The target is a germin-like protein from Vitis, with the sequence: MAQANIAPSGVVPTHTHPGSLEIILIAKGSVTVGLISSNNTVYLKTLKDEVIMVFPRGLLHFHVNTDRTQTLFWVIFCSSNLDLQILNNALFGNNLPSELIENTTFLDDDEVKRLKALLGGSG

The starting design is an 89-residue minibinder, with the sequence: GMTIRWDPKKQRVTFVRMIKGRLFTITIEFLPSPDDPDVYDSVRITVTLDNDPKNRRVVDVDNGPTVFRIRVSDDGKTVTVEVFNFEDR

The two are predicted to dock like this:
Amino acid sequence: MAQANIAPSGVVPTHTHPGSLEIILIAKGSVTVGLISSNNTVYLKTLKDEVIMVFPRGLLHFHVNTDRTQTLFWVIFCSSNLDLQILNNALFGNNLPSELIENTTFLDDDEVKRLKALLGGSG
Amino acid sequence: GMTIRWDPKKQRVTFVRMIKGRLFTITIEFLPSPDDPDVYDSVRITVTLDNDPKNRRVVDVDNGPTVFRIRVSDDGKTVTVEVFNFEDR
Repeated sequence: MAQANIAPSGVVPTHTHPGSLEIILIAKGSVTVGLISSNNTVYLKTLKDEVIMVFPRGLLHFHVNTDRTQTLFWVIFCSSNLDLQILNNALFGNNLPSELIENTTFLDDDEVKRLKALLGGSG
Repeated sequence: GMTIRWDPKKQRVTFVRMIKGRLFTITIEFLPSPDDPDVYDSVRITVTLDNDPKNRRVVDVDNGPTVFRIRVSDDGKTVTVEVFNFEDR
């Protein structure tokens, strides 16, 4: 269990938790959340005080503070060994060869190399 | 402030705070999958005012995105649960 404190315009980037579903409880302010289902359906909503959202296990999601004030929410998981995959790190923060990224995502070579430089990747 | 308890044997966390002079308790229980006891795909959320069983609401969530709001009435005597549909985005 953790407390998230997100400044205005702050972002928790797109990620997944393969090992556990995630629950958030909004304590103060608001947060815009997005979830992409296995059917490629977009669930997008701005959550406010006293709202609870359940994120199913393993699905891609993110949090953005689109408000002008600080946002505080609790994040609850059922596993002490929480798995975490951050999409940008998985694609651009390791040694996955750039040509394979380009072929599997249709991204241009210059953009892949720019993101690897930003996120510490190689190849 | 807020009091937080974690019970690892029951996979349960409880949040307790005072709101409008009433004791507001949220209990979150992670429920194991019937197909694999090491997987927790659903959750039960219980909200209670003053540990009063007449003012207790339960929300069960089974492997789907669910948004809900928990409210205390203006007179502080009841708790309600509103479920939101993502189709209103």

The site is a largely hydrophobic stretch of the target's β-strands and neighboring loops. Binder strand 6 pairs with the target backbone at Glu50, Ile52 and Val54, while strands 1 to 3 cover target Met1, Ile23, Leu25, Trp74, Ile76 and Cys78. Binder loops reach target Tyr43 and Pro56, and the site's charged residues include Lys45, Asp49, Glu50 and Arg57.

All structures and changes in binding described here are computed predictions, and none has been measured. Each variant makes one or more replacements in the best binder so far, called the incumbent, and is compared with it.

Replacing Arg89 with Gln has a neutral influence on predicted binding. The arginine, at the binder's C terminus, only grazes target Val42 and Leu44, and the glutamine finds no lasting partner, so there appears to be little to lose or gain. The starting design remains the incumbent.

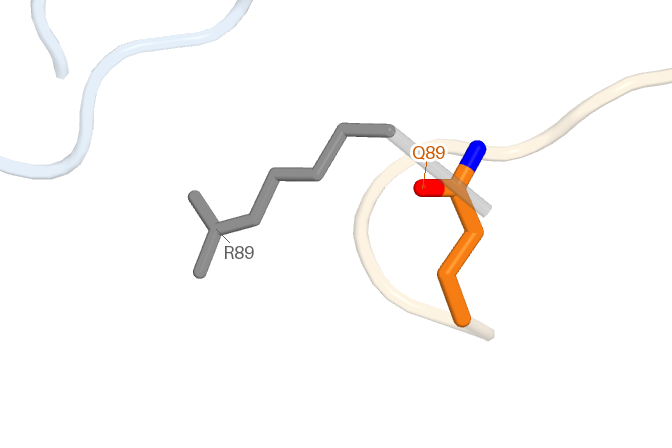
Arg89 to Gln, with the old side chain gray and the new one orange; target residues are blue in close-ups, but none is near enough to appear here. The close-ups each come from a single predicted structure, whose polar contacts are dashed; a bond that most other predictions lack is treated as absent in the text.

Carrying Pro37 to Asp and Val39 to Asp, the binder forms a modelled interaction that roughly matches the incumbent's. Loop position 37 makes no sustained contact with either side chain. Asp39 forms a salt bridge with target Arg57, which the valine only brushed, but the cost of removing water from the charges may cancel their attraction. Neither replacement is kept.

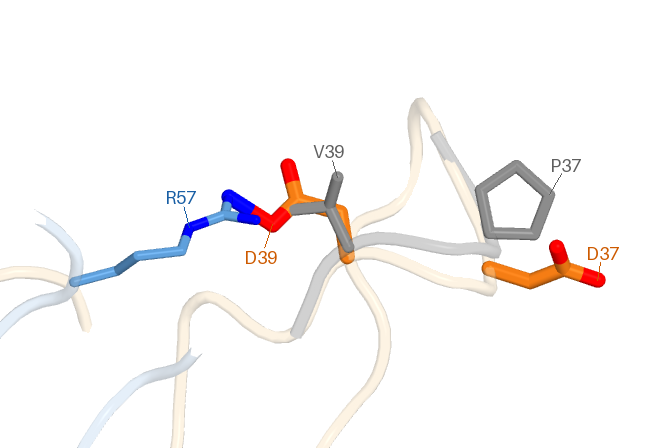
Val39 to Asp and Pro37 to Asp, with target Arg57.

With Ile19 to Lys and Val67 to Glu, binding is predicted to be tighter than the incumbent's. On strand 2, Ile19 had no stable partner, whereas Lys19 forms salt bridges with target Asp49 and Glu50. On strand 6, Val67 lay against target Lys45, Leu47 and Met53; Glu67 trades Met53 for target Val51 and adds a salt bridge to Lys45. Binder Arg17 also engages target Asp49.

Both replacements set a charge beside its opposite, a plausible source of the gain, although their shares cannot be separated. This variant becomes the incumbent.

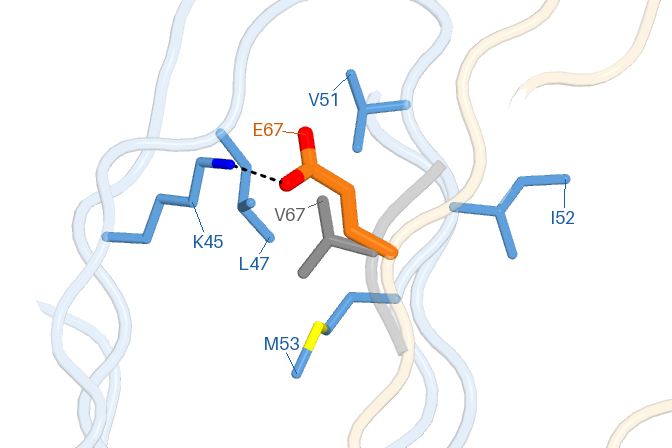
Val67 to Glu, with target Lys45, Leu47, Val51, Ile52 and Met53.

When Phe68 to Val is combined with Phe86 to Leu, the computed interaction benefits. Val68 retains the backbone hydrogen bond and packing with target Ile52 but gives up target Val54, which binder Val61 and Thr66 now contact. In its loop, Leu86 keeps target Tyr43 and Met53 and, in this model, leaves Lys45. Smaller side chains may let neighboring residues settle closer, though either replacement could be responsible. Both are carried forward.

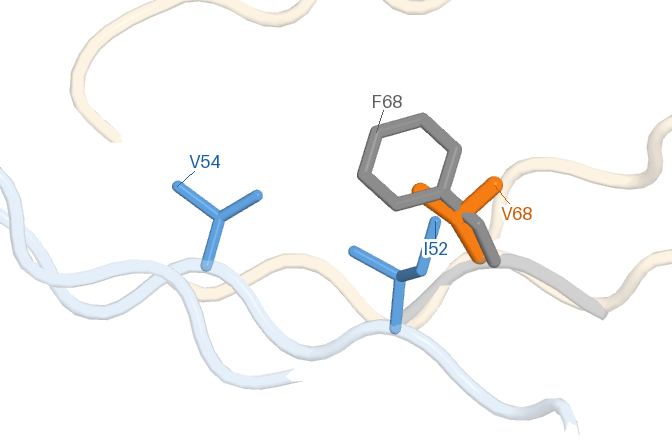
Phe68 to Val, with target Ile52 and Val54.

The predicted affinity of the variant with Phe15 to Met and Glu87 to Asp sinks below the incumbent's. From strand 2, the Phe15 ring spans target Leu25, Trp74 and Ile76, of which methionine reaches only Leu25. Asp87 hydrogen-bonds to target Tyr43, where the glutamate rested against it. Poorer coverage of the hydrophobic patch is a reasonable explanation, but a cost at position 87 is not excluded. The incumbent stands.

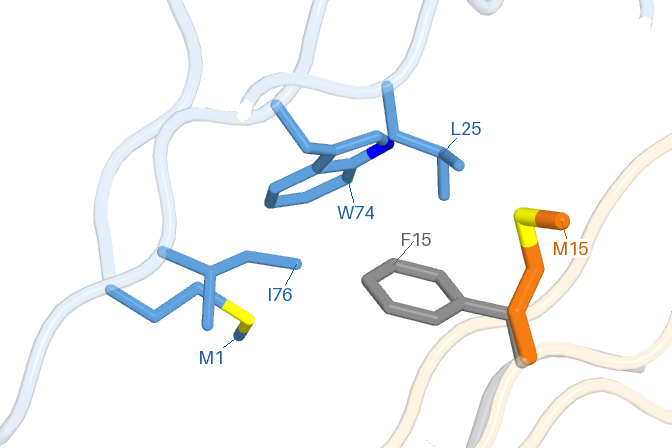
Phe15 to Met, with target Met1, Leu25, Trp74 and Ile76.

After Phe30 to Met and Ser42 to Phe, the binder is expected to hold the target about as tightly as the incumbent does. Met30, on strand 3, loses target Leu21 but preserves the ring's contacts with Ile23, Ile76, Phe77 and Cys78. On strand 4, Ser42 scarcely met target Leu21, and Phe42 has no regular contact. A flexible hydrophobic side chain seems adequate at position 30, but the pair is not adopted.

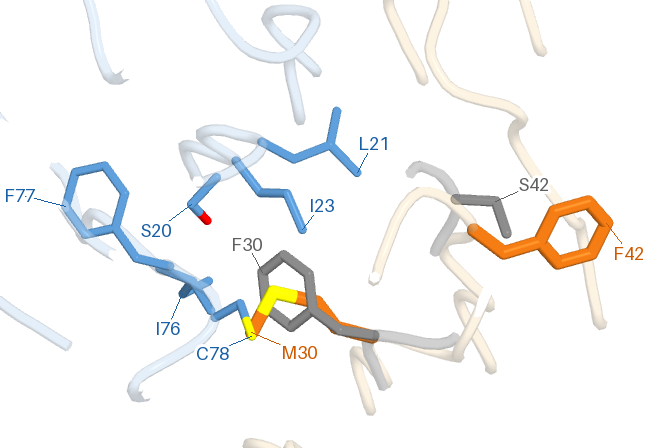
Phe30 to Met and Ser42 to Phe, with target Leu21, Ile23, Ile76, Phe77 and Cys78.

Introducing Pro65 to Ala and Thr66 to Ser within the binding region disfavors binding in the model. Pro65, in the loop entering strand 6, touches target Leu35 and Pro56, while alanine reaches only Pro56. Ser66 preserves the backbone hydrogen bond to target Val54 but, lacking threonine's methyl group, no longer packs against it. Either loss of nonpolar contact could matter, as could the loss of proline's rigidity. The variant is set aside.

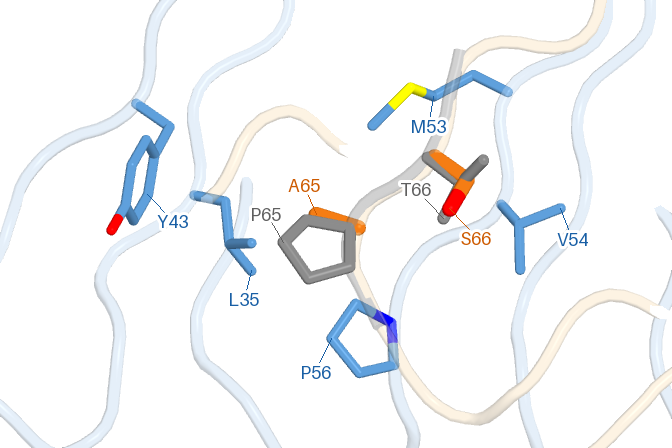
Pro65 to Ala and Thr66 to Ser, with target Leu35, Tyr43, Met53, Val54 and Pro56.

Carrying Val13 to Ala and Arg89 to Gln, the binder forms a stronger predicted interaction than the incumbent does. Ala13, on strand 2, stays against target Ile76 and releases Met1, while nearby binder Gln11 gains a hydrogen bond to target Ser79. Position 89 has no persistent contact before or after, and its replacement alone was neutral in the starting design, so Ala13 is the likelier cause. Its smaller size may let the strand sit more snugly. Both replacements enter the incumbent.

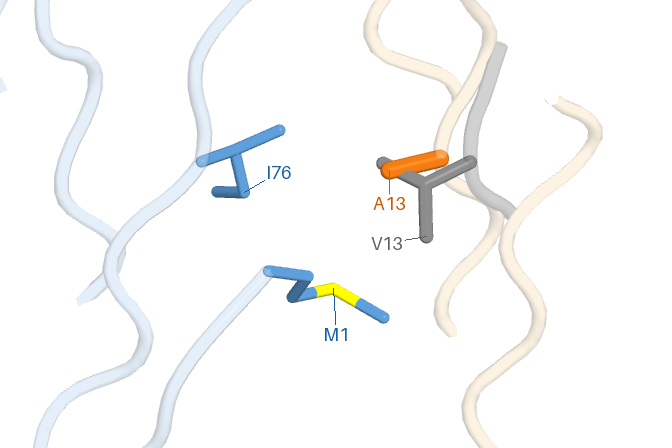
Val13 to Ala, with target Met1 and Ile76.

With Asn63 to Gly, predicted binding is probably indistinguishable from the incumbent's. This loop asparagine lies against target Leu21 and Pro56 and hydrogen-bonds to the backbone of target Arg57; glycine retains only glancing contact with the first two. The contacts do not explain why so little changes. Asn63 stays.

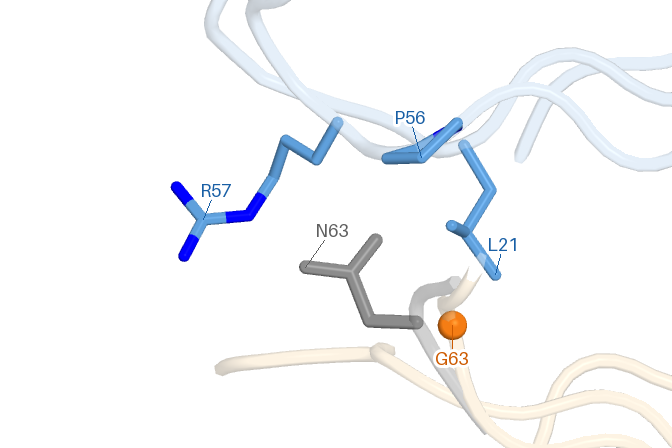
Asn63 to Gly, with target Leu21, Pro56 and Arg57.

The modelled interaction between the target and the Arg69 to Gln variant is essentially unaffected. On strand 6, Arg69 places a positive charge near target Lys45. Glutamine removes that charge but makes no firm contact of its own. Any repulsion is presumably mild, perhaps because binder Glu67 already pairs with the lysine. The incumbent is unchanged.

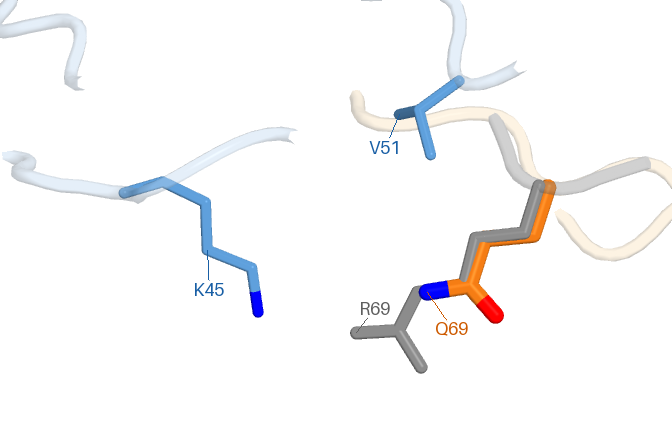
Arg69 to Gln, with target Lys45 and Val51.

The Ile70 to Val variant's computed affinity stays about level with the incumbent's. Ile70, further along strand 6, rests on target Ile52, while the shorter valine only skims target Glu50 and Ile52. Binder Val68 also loses its packing on that isoleucine, and Gln11 its hydrogen bonds to target Ser79. These contacts appear dispensable in this setting, but the replacement brings no advantage and is not retained.

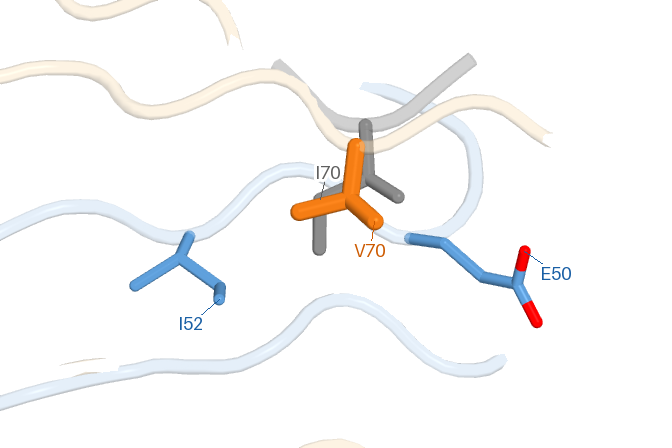
Ile70 to Val, with target Glu50 and Ile52.

After Gln11 to Ser and Glu87 to Met, the binder is predicted to hold the target more loosely than the incumbent does. Gln11 extends from strand 2 to lie on target Cys78 and hydrogen-bond with Ser79. Serine hardly reaches the cysteine and loses the hydrogen bonds, while Met87 makes fuller contact with target Tyr43 than the glutamate did. Lost reach at position 11 may be the cost, although position 87 could contribute. Neither replacement is kept.

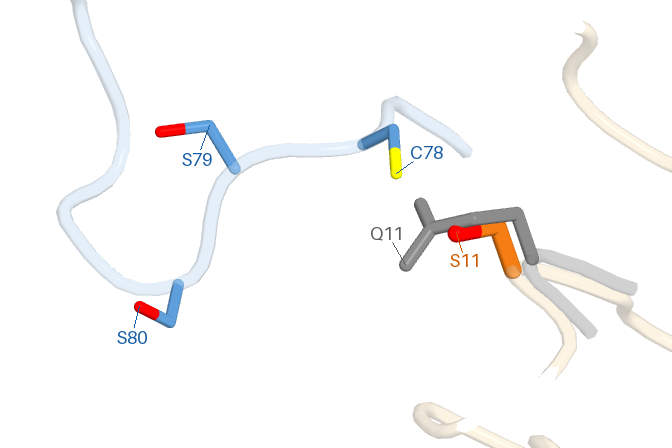
Gln11 to Ser, with target Cys78, Ser79 and Ser80.

Placing Arg17 to Pro and Leu86 to Phe in the binding region disfavors predicted binding. Pro17 loses the arginine's salt bridge to target Glu50, and proline, with its constrained backbone and no amide hydrogen, generally fits poorly within a β-strand. Phe86 touches target Tyr43, Lys45 and Met53, just as Leu86 does in the incumbent. The contacts point toward position 17, but the variant also reverses half of an earlier favorable pair, so both may count. The incumbent stands.

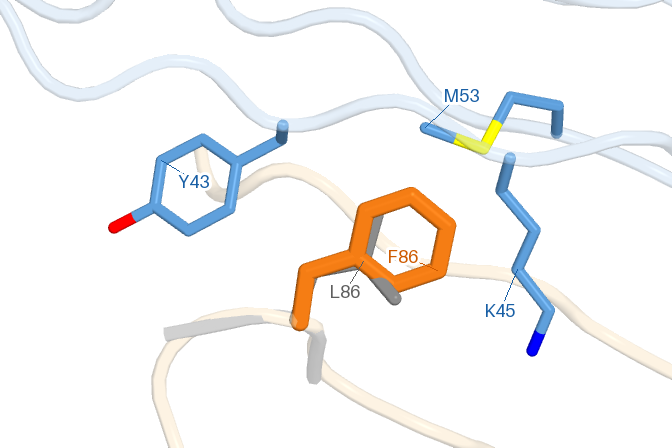
Leu86 to Phe, with target Tyr43, Lys45 and Met53.

Carrying Asn63 to Gly and Pro65 to Gly, the binder forms a weaker modelled interaction than the incumbent does. Gly63 loses the asparagine's hold on target Leu21, Pro56 and Arg57. Gly65 makes only faint contacts where proline sat against target Leu35, Tyr43 and Pro56, and binder Thr66 stops packing against target Val54. Because Gly63 alone was neutral, the loss probably arises from removing the proline, possibly compounded by the flexibility of two nearby glycines. The loop is left as it was.

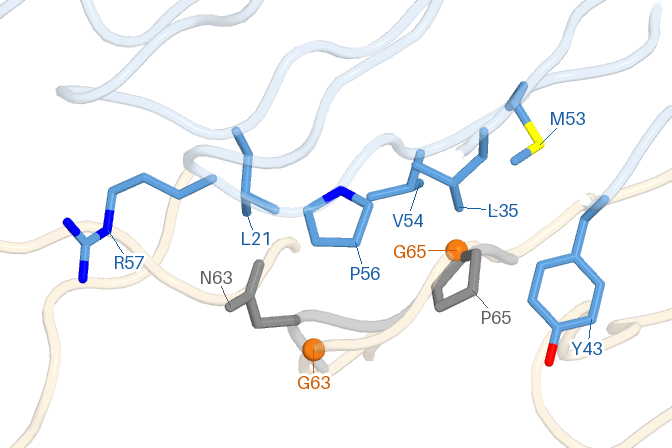
Pro65 to Gly and Asn63 to Gly, with target Leu21, Leu35, Tyr43, Val54, Pro56 and Arg57.

With Gln11 to Asn and Ile45 to Trp, binding is predicted to be far looser than the incumbent's. Asn11 keeps target Cys78 but loses the hydrogen bonds to Ser79. On strand 4, Trp45 adds target Ile23 to the existing contact with Ile52, yet binder Phe15 comes away from target Met1, Trp74 and Ile76. The bulky indole may wedge that part of the interface open, although this pair alone cannot assign the cause. The variant is discarded.

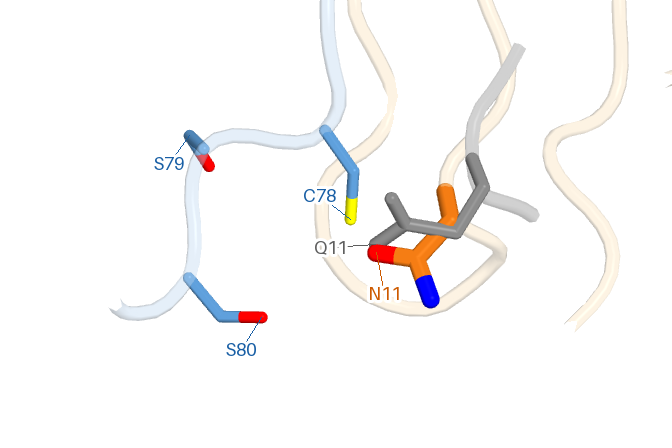
Gln11 to Asn, with target Cys78, Ser79 and Ser80.

When Gln11 to Asn is paired with Val68 to Ile, the computed interaction is largely unaffected. Asn11 again keeps target Cys78 and loses Ser79. Ile68 reproduces valine's backbone hydrogen bond and packing with target Ile52, and binder Tyr40 gains backbone hydrogen bonds to target Gly19 and Leu21. The incumbent is retained.

Unless Ile68 compensates for Asn11, this comparison implicates Trp45 in the preceding large loss. It also suggests that missing hydrogen bonds to target Ser79 are not enough to explain the Ser11 variant.

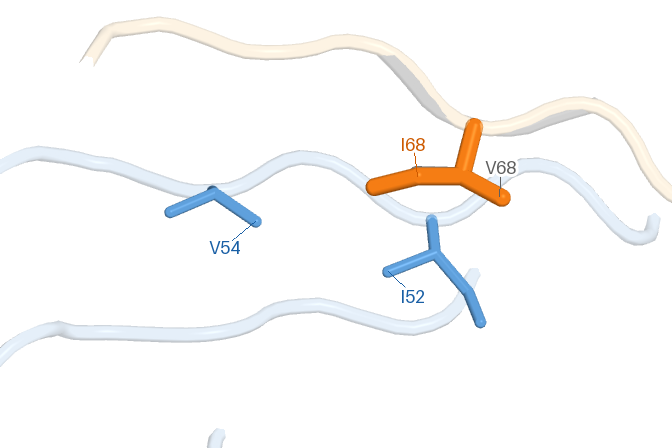
Val68 to Ile, with target Ile52 and Val54.

The expected affinity of the variant with Pro65 to Gly and Glu87 to Asp sinks far below the incumbent's. Glycine again gives up close packing with target Leu35, Tyr43 and Pro56, and Asp87 loses a marginal contact with that tyrosine. Elsewhere, binder Gln11, Ala13 and Arg17 lose interactions with target Ser79, Ile76 and Glu50, respectively, suggesting a wider shift. Every variant that removes Pro65 fares worse, but so does every one that removes Glu87, and neither is tested alone. Both residues stay.

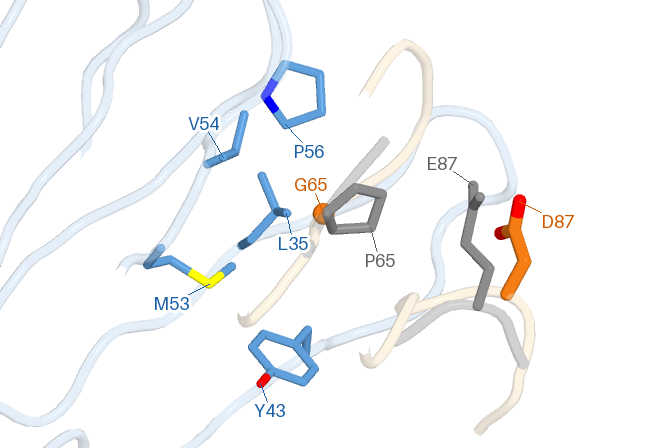
Pro65 to Gly and Glu87 to Asp, with target Leu35, Tyr43, Met53, Val54 and Pro56.

After Ile4 to Ala, the binder is predicted to hold the target more tightly than the incumbent does. Ala4, on strand 1, maintains the isoleucine's contacts with target Met1 and Trp74, and binder Trp6 now also meets that methionine. Here the gain belongs to a single replacement. A methyl group apparently suffices, and removing the extra bulk may allow the tryptophan to approach. This variant becomes the incumbent.

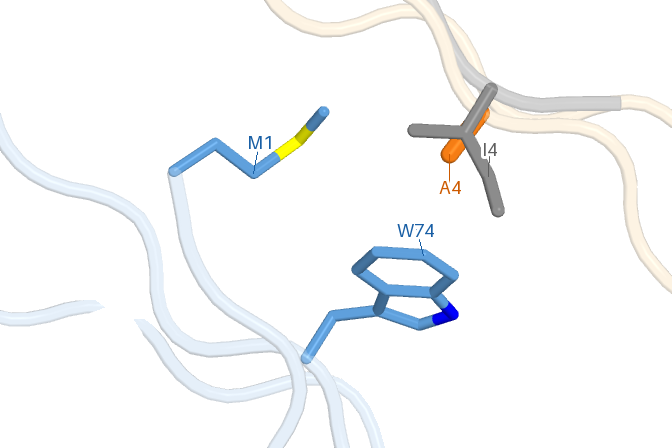
Ile4 to Ala, with target Met1 and Trp74.

The best design overall thus carries Ile4 to Ala, Val13 to Ala, Ile19 to Lys, Val67 to Glu, Phe68 to Val, Phe86 to Leu and Arg89 to Gln. Its predicted binding is far better than that of the starting design, and its interface is modelled with confidence.

Its sequence is: GMTARWDPKKQRATFVRMKKGRLFTITIEFLPSPDDPDVYDSVRITVTLDNDPKNRRVVDVDNGPTEVRIRVSDDGKTVTVEVFNLEDQ

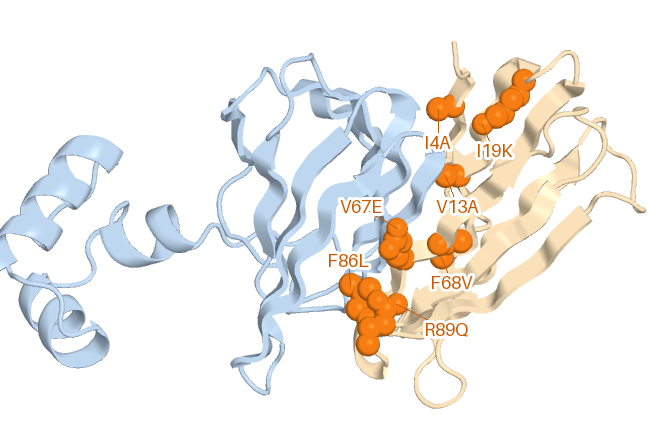
The whole final complex, with the target pale blue, the binder pale orange and side chains that differ from the start as orange spheres.

For this target, the predictions favor a binder that combines backbone pairing with a closely fitted hydrophobic face. Binder positions 66 and 68 pair with target Val54 and Ile52, and either valine or isoleucine appears to suit position 68. Broad coverage comes from binder Phe15 over target Leu25, Trp74 and Ile76, and from phenylalanine or methionine at position 30 over target Ile23 and Ile76 through Cys78. Alongside these large side chains, the predictions favor alanine at position 4 and probably at 13.

Around that face, the favored designs keep proline at binder position 65, threonine at 66, leucine at 86 and glutamate at 87, with a side chain at 11 long enough to reach target Cys78. They also complement the site's charges, setting binder Arg17 and Lys19 against target Asp49 and Glu50, and binder Glu67 against target Lys45. On the evidence of paired replacements, the predictions argue against glycine or alanine at binder position 65, proline at 17, reduced coverage from 15, and a side chain as bulky as tryptophan at 45.